# Minibinder replacements against a Bacillaceae HAD hydrolase-like protein

The target is a HAD hydrolase-like protein from Bacillaceae.

Target sequence: MIKHVIFDFDGTLVKSRDLAVSLFNELSSKYGYRKMSKDEVEYMSTLSIKERCKMLGVSWYKLPLVVYDMKSNYNARINELIVVEGIKHLLMNLKERKYKLDIISSNNEENIRTFLIENNIDVFDNVFCTKSLFQKNLTLKKLLKRLELKNSEVLYICDEIRDIPPCKELGVTSVAVTWGYDARQSLEMERPDFIINKPTELLTILDKEA

Starting binder sequence: DDFLDLFNIVDLAEDYLNSDDEDEREELYEEAFYAFRFLFPGDEDISDEEVRKELDIFFELYPKILKEKKK

Modelled complex:
Amino acid sequence: MIKHVIFDFDGTLVKSRDLAVSLFNELSSKYGYRKMSKDEVEYMSTLSIKERCKMLGVSWYKLPLVVYDMKSNYNARINELIVVEGIKHLLMNLKERKYKLDIISSNNEENIRTFLIENNIDVFDNVFCTKSLFQKNLTLKKLLKRLELKNSEVLYICDEIRDIPPCKELGVTSVAVTWGYDARQSLEMERPDFIINKPTELLTILDKEA
Amino acid sequence: DDFLDLFNIVDLAEDYLNSDDEDEREELYEEAFYAFRFLFPGDEDISDEEVRKELDIFFELYPKILKEKKK
Repeated sequence: MIKHVIFDFDGTLVKSRDLAVSLFNELSSKYGYRKMSKDEVEYMSTLSIKERCKMLGVSWYKLPLVVYDMKSNYNARINELIVVEGIKHLLMNLKERKYKLDIISSNNEENIRTFLIENNIDVFDNVFCTKSLFQKNLTLKKLLKRLELKNSEVLYICDEIRDIPPCKELGVTSVAVTWGYDARQSLEMERPDFIINKPTELLTILDKEA
Repeated sequence: DDFLDLFNIVDLAEDYLNSDDEDEREELYEEAFYAFRFLFPGDEDISDEEVRKELDIFFELYPKILKEKKK
């Protein structure tokens, strides 16, 4: 029986990619590179970071400086993040159904908590922020242990293909969302337990799993 | 997300620079290595040694970034 629904923050609950691309483009004059058009974003995500730098005219040796400025601007403008359409309705429905709601993220905890309050979605039971998300299997294992949960008692909601194999490894049910970072076709190749196109579809999944 | 991954690598580099504990520095470097590895999806034959070389360049530049921002 599912007790907890665990969410990624960026790309799953909020449209962080749009803000990040906007911030990158705002710095183009300062660092002398060309802006990334909307039509290029998905294609660029298929290339190595070095190849993207070459195509946009970002000096590889200036990249850390660009990233530092982007991160500072991102943190200062967290209030410009937009909640994914339908997420607020979903979260309120899940709370009505007595599910526990958790966030796992590499984002700054203060940023997340401020955003949640300002958007009237401060309904999460736990917010787990860690820089160790690149070894997701270890991070999920720590979270399950900390919350005293069995792997069968959680759903993990994510938007990136790299999140799916760790869920399989741990026997955690994965729900991939198509509105975030990775395209549906890429997500499908990793064979998550579920793929959804809009937040309300999660309620249908939970009805069947009851 | 590649941008958020880069944000995290900058954070890891800063934590690494500020740590005096050799075991902690090794863990931070390892986390940064795994994060940095994901930034090279089009280079399927790129070795861990090559990825580490590029990460070391990134980490070498970070102290210079801190100096510049203190101005």

All structures here are computational predictions, and every outcome is calculated from the modelled interface rather than measured.

## Round 1

The starting binder receives p.Phe36Glu/p.Leu39Ile. Its Phe36 rests against target Trp60, while Leu39 packs on target Ile49 and shares a backbone hydrogen bond with it.

The variant underperforms in silico. Glu36 finds no steady partner, and Ile39 only grazes target Arg52. Losing either the aromatic packing or the backbone bond could be responsible.

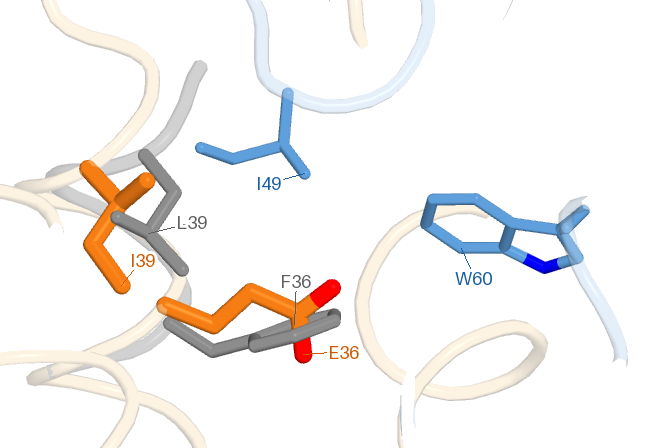
p.Phe36Glu/p.Leu39Ile near target Ile49 and Trp60, with old side chains gray, new ones orange and target residues blue. Here and below, any dashes link polar atoms that lie close in one sampled model; only those that persist from model to model count as bonds in the text.

## Round 2

Next is p.Phe7Trp. In the binder's first helix, Phe7 lies against target Val67, Met70, Lys71 and Tyr74.

In silico, this underperforms the starting design. Trp7 reaches target Asn75 but leaves Val67 and Met70, and binder Phe3 loses target Val21 and Phe24. The larger ring probably fits poorly and unsettles its neighbour.

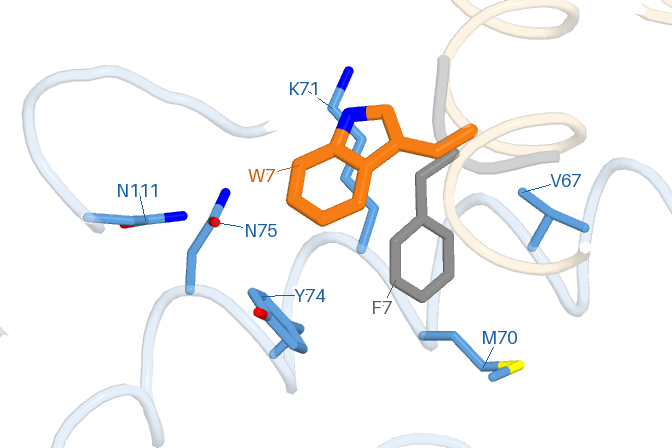
p.Phe7Trp with target Val67, Met70, Lys71, Tyr74 and Asn75.

## Round 3

This round combines p.Leu6Phe/p.Asn8Ile/p.Leu39Gln. Leu6 touches target Val67, Asn8 hydrogen-bonds to the backbone of target Lys131, and Leu39 holds target Ile49.

The trio underperforms in silico. Phe6 adds target Ile49 and Leu63, and Gln39 preserves both links to Ile49. Ile8 packs on target Ser106, Lys131 and Phe134, but its side chain cannot hydrogen-bond, which may outweigh the added packing.

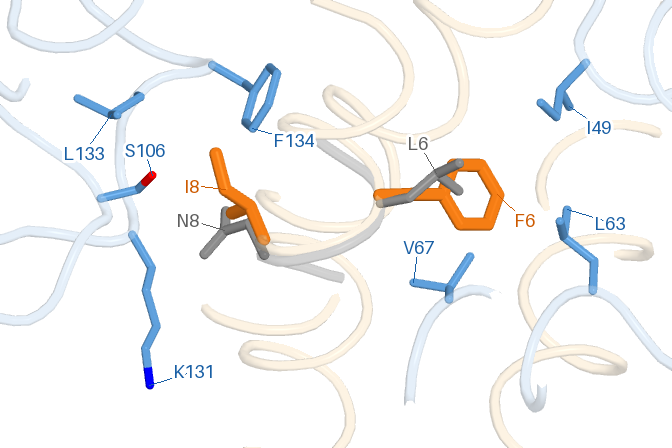
p.Asn8Ile and p.Leu6Phe with target Ile49, Leu63, Val67, Ser106, Lys131 and Phe134.

## Round 4

p.Glu54Ala alters the third helix, where Glu54 forms a salt bridge with target Lys50 and a hydrogen bond with target Trp60.

The result underperforms by a wide margin in silico. Ala54 touches target Trp60 and Tyr61, but the binder shifts, losing distant hydrogen bonds to target Glu160 and Tyr181. The carboxylate likely anchors the whole pose in a way a methyl group cannot.

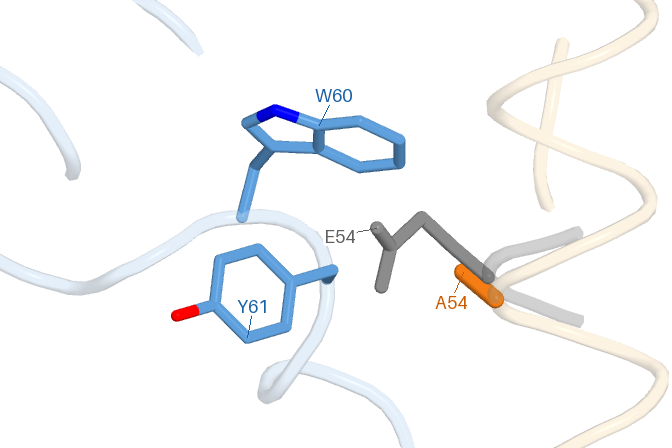
p.Glu54Ala near target Trp60 and Tyr61, with the old binder laid onto the new pose.

## Round 5

The replacements are p.Glu31Arg/p.Leu39Met. In the second helix, Glu31 touches target Ser132 and hydrogen-bonds to target Gln135, while Leu39 meets target Ile49.

This pair heavily underperforms in silico, and the binder cannot be placed reliably. Arginine near target Lys131 might be repelled, but there are no trustworthy contacts to test that idea.

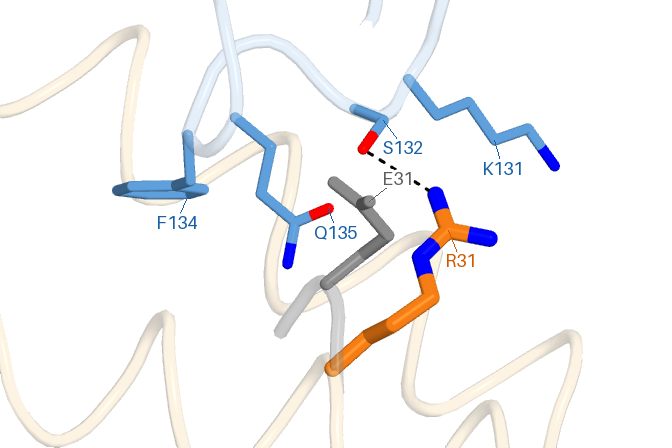
p.Glu31Arg with target Lys131, Ser132, Phe134 and Gln135.

## Round 6

p.Leu39Ala/p.Gly42Ala/p.Ile57Val changes Leu39, the partner of target Ile49; Gly42, a loop residue without steady target contact; and Ile57, which leans on target Tyr61.

In silico the variant underperforms severely. Ala39 hardly reaches Ile49, and neither Ala42 nor Val57 holds a contact. Shortening two hydrophobic side chains plausibly leaves gaps, although the loop change may also matter.

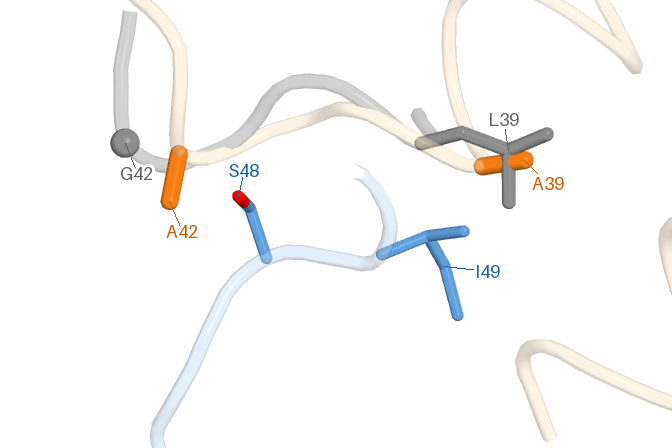
p.Leu39Ala and p.Gly42Ala beside target Ser48 and Ile49.

## Round 7

With p.Glu31Tyr/p.Leu39Met, the binder changes at Glu31, which contacts target Ser132 and Gln135, and at Leu39, beside target Ile49.

It greatly underperforms in silico, again without a dependable pose. Met39 is shared with round 5 and is therefore suspect, but both variants also put a bulkier residue at position 31.

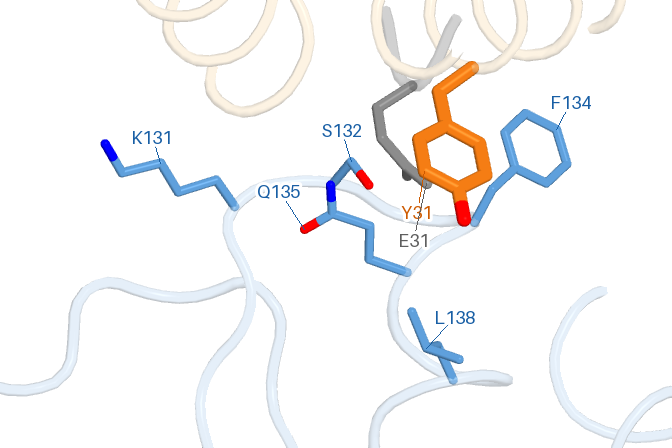
p.Glu31Tyr with target Lys131, Ser132, Phe134 and Gln135.

## Round 8

Here the replacements are p.Leu4Gln/p.Leu55Phe. Leu4 packs against target Asp10 and Tyr74, and Leu55 has no lasting target contact.

The pair outperforms the starting design in silico and becomes the current lead. Gln4 stays against Asp10 and hydrogen-bonds to Tyr74, while binder Asn8 gains a bond to the backbone of target Ser106. An amide seems better suited than leucine to these polar surroundings. Phe55 remains off the interface but could contribute indirectly.

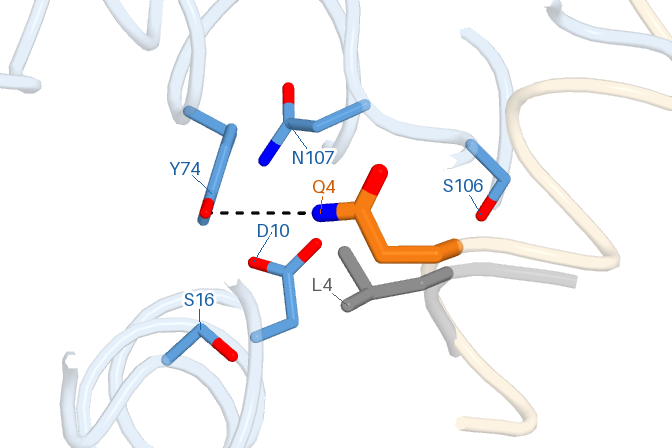
p.Leu4Gln among target Asp10, Ser16, Tyr74, Ser106 and Asn107.

## Round 9

The current lead takes p.Phe7His/p.Phe36Arg/p.Lys69Gln. Phe7 contacts target Met70, Lys71 and Tyr74, and Phe36 contacts target Trp60. Lys69 touches target Tyr68 and forms a salt bridge with target Asp69, close to the like charge of target Lys30.

The combination falls far short, underperforming in silico with no credible pose. Removing two phenyl rings and a salt bridge together may cost too much.

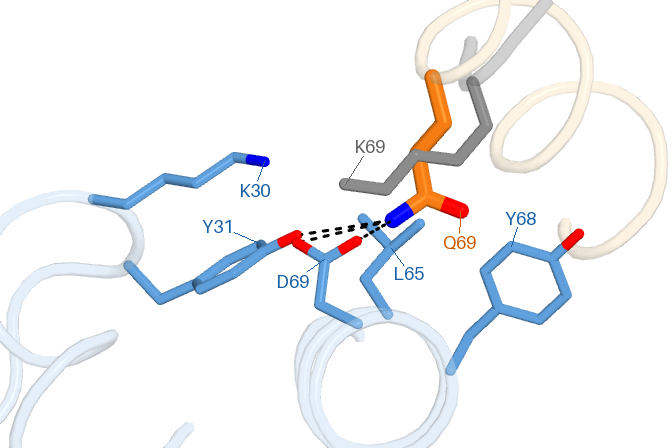
p.Lys69Gln with target Lys30, Leu65, Tyr68 and Asp69.

## Round 10

In p.Phe3Thr/p.Asn8Asp, the outgoing Phe3 sits among target Ala20, Val21, Phe24 and Met70. Asn8 bonds to the backbone of target Ser106 and touches target Lys131.

This underperforms the current lead in silico. The pose moves, leaving Thr3 brushing target Val67 and Asp8 against target Leu133. Threonine is probably too small for the hydrophobic pocket, and aspartate lacks asparagine's hydrogen-bond donor.

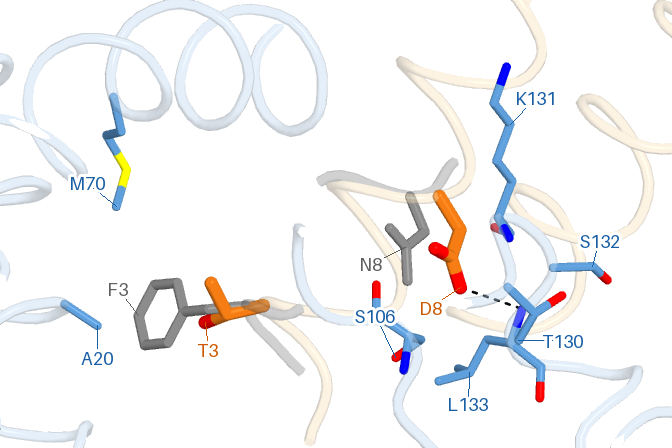
p.Asn8Asp and p.Phe3Thr with target Ala20, Met70, Ser106, Lys131 and Leu133.

## Round 11

p.Phe7His now appears alone, replacing the ring that packs on target Met70, Lys71 and Tyr74.

The single replacement underperforms in silico. The binder shifts, and His7 lies against target Tyr68 and Lys71, away from Met70 and Tyr74. Since tryptophan also fared worse, the site appears to favor phenylalanine's size and nonpolar character.

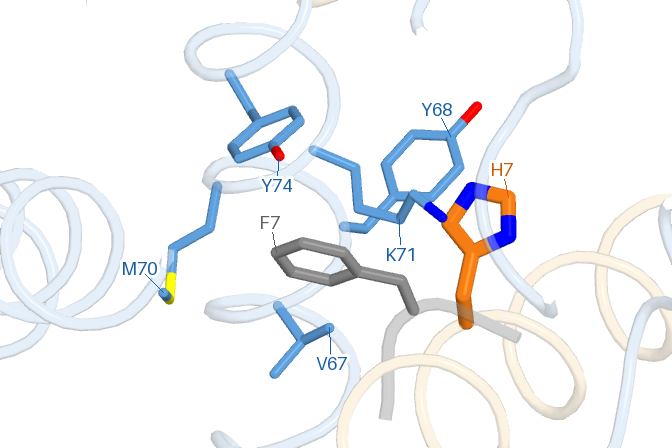
p.Phe7His with target Val67, Tyr68, Met70, Lys71 and Tyr74.

## Round 12

The next set is p.Asp1Arg/p.Phe3Val/p.Lys69Pro. Asp1 hydrogen-bonds to target Ser16 and, through its backbone, target Glu160, near the like-charged target Asp10. Phe3 fills its hydrophobic pocket, and Lys69 meets target Tyr68 and Asp69.

In silico, the set underperforms. Arg1 gains a salt bridge with target Asp182, but Val3 retains only Ala20 and Met70, and Pro69 loses steady contact. The new charge pair apparently cannot repay these losses, and proline may also disturb the helix.

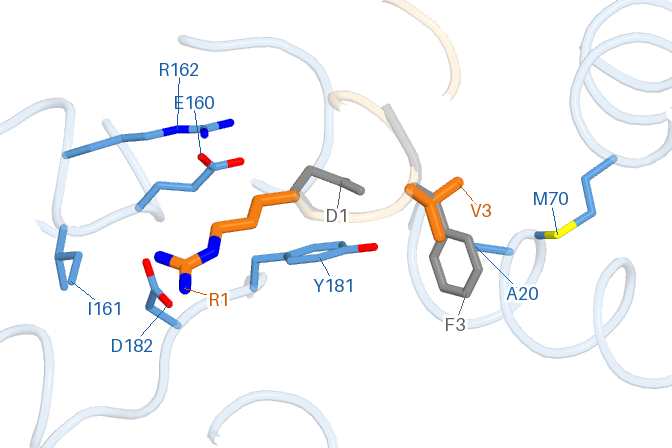
p.Asp1Arg and p.Phe3Val with target Ala20, Met70, Glu160, Arg162, Tyr181 and Asp182.

## Round 13

p.Leu12Phe changes a first-helix residue that rests on target Lys131.

This variant outperforms the current lead in silico and takes its place. Phe12 still packs on Lys131, and binder Asp11 gains a salt bridge to that lysine. The flat ring may support the lysine's long side chain better, positioning its charge for pairing.

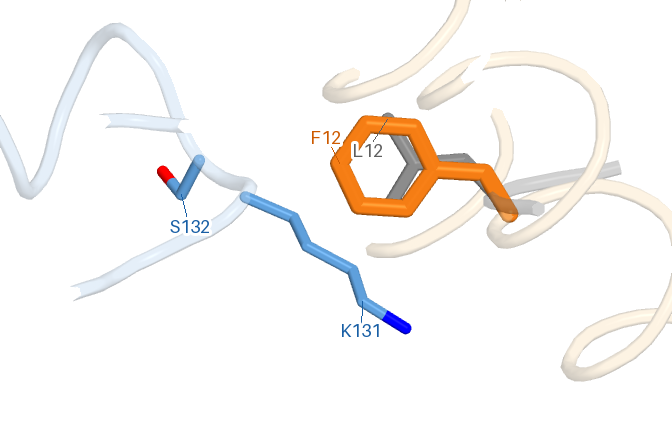
p.Leu12Phe beside target Lys131 and Ser132.

## Round 14

This round applies p.Tyr34Leu/p.Tyr62Met/p.Lys69Leu. Tyr34 packs on target Leu133 and Phe134, Tyr62 touches target Pro64 and bonds to its backbone, and Lys69 contacts target Tyr68 and Asp69.

The result underperforms in silico. Leu34 and Met62 keep their packing partners, and Leu69 touches target Leu65 and Tyr68. The hydrogen bond and salt bridge disappear, and they or the two lost rings could explain the decline.

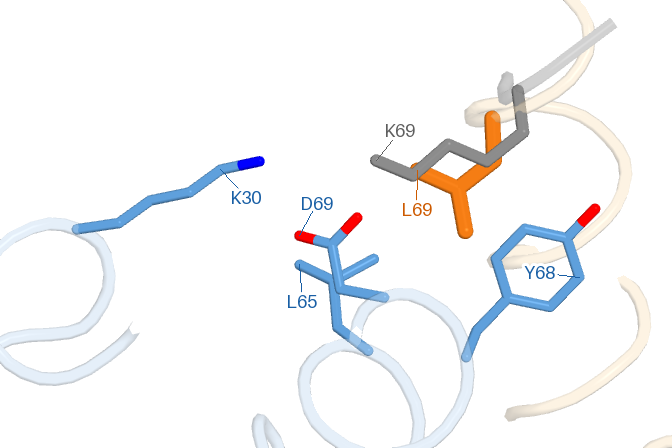
p.Lys69Leu with target Lys30, Leu65, Tyr68 and Asp69.

## Round 15

p.Val10Thr swaps a methyl group for a hydroxyl at binder Val10, which touches target Tyr68 and Lys71.

The variant roughly matches the current lead in silico and is not carried forward. Thr10 hydrogen-bonds to Lys71, a gain that perhaps just offsets the lost packing.

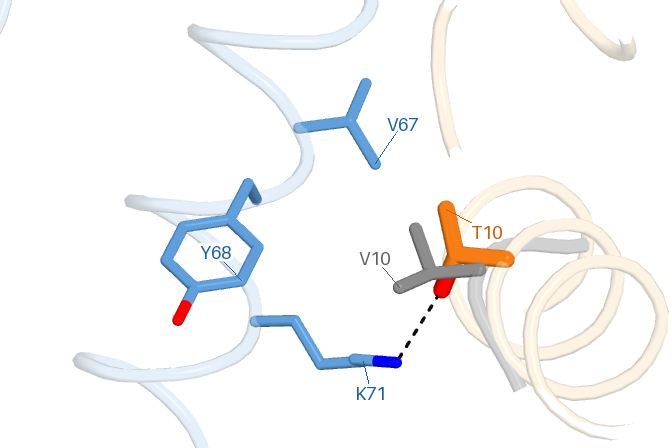
p.Val10Thr with target Val67, Tyr68 and Lys71.

## Round 16

The replacements are p.Val10Ala/p.Glu31Asn/p.Phe38Tyr. Val10 touches target Tyr68 and Lys71, Glu31 hydrogen-bonds to target Ser132, and Phe38 packs on target Leu133 and Arg162.

Together they outperform the current lead in silico and are kept. Ala10 retains Lys71, Asn31 moves against target Phe134, and Tyr38 retains Arg162. Elsewhere, binder Phe3, Phe40 and Pro41 pick up target Phe24, Lys50 and Ser48, respectively. Smaller side chains may let the binder settle better, but no single replacement can be credited.

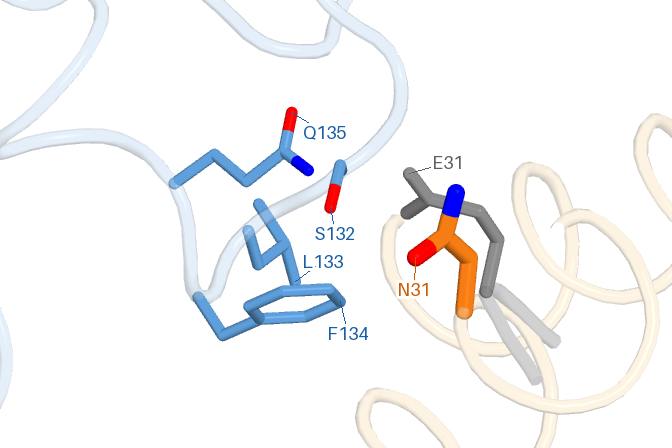
p.Glu31Asn with target Ser132, Leu133, Phe134 and Gln135.

## What the target favors

The best design is that of round 16, carrying p.Leu4Gln/p.Val10Ala/p.Leu12Phe/p.Glu31Asn/p.Phe38Tyr/p.Leu55Phe. It far outperforms the starting binder in silico, with a confidently predicted interface.

Final binder sequence: DDFQDLFNIADFAEDYLNSDDEDEREELYENAFYAFRYLFPGDEDISDEEVRKEFDIFFELYPKILKEKKK

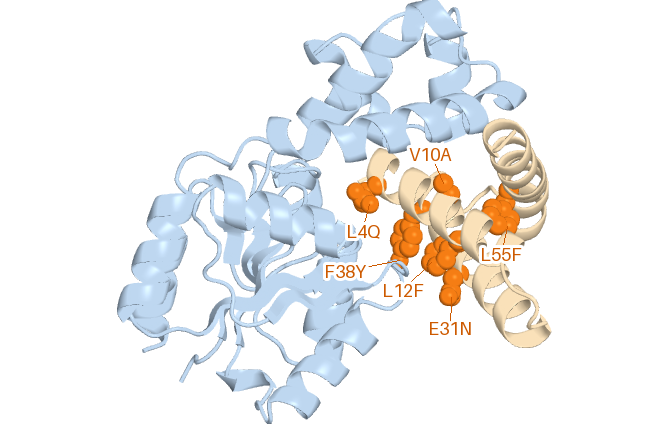
The final complex, with the target pale blue, the binder pale orange and side chains that differ from the start as orange spheres.

Single replacements give the clearest evidence. The predictions favor phenylalanine at binder position 7 against target Met70, Lys71 and Tyr74, glutamate at 54 for target Lys50 and Trp60, and phenylalanine at 12 against target Lys131.

Grouped replacements suggest keeping binder Phe3 in the pocket of target Ala20, Val21, Phe24 and Met70, Phe36 on target Trp60, and Leu39 on target Ile49. They also favor neutral amides at binder positions 4 and 8, near target Asn107 and Ser106. Binder position 10 tolerates small residues, polar or not. Binder Asp2, Asp5 and Asp11 pair with target Arg52, Arg162 and Lys71, though they were never varied.

The predictions argue against shrinking the hydrophobic anchors, placing tryptophan or histidine at binder position 7, removing the charge at 54, or combining a bulky residue at 31 with methionine at 39.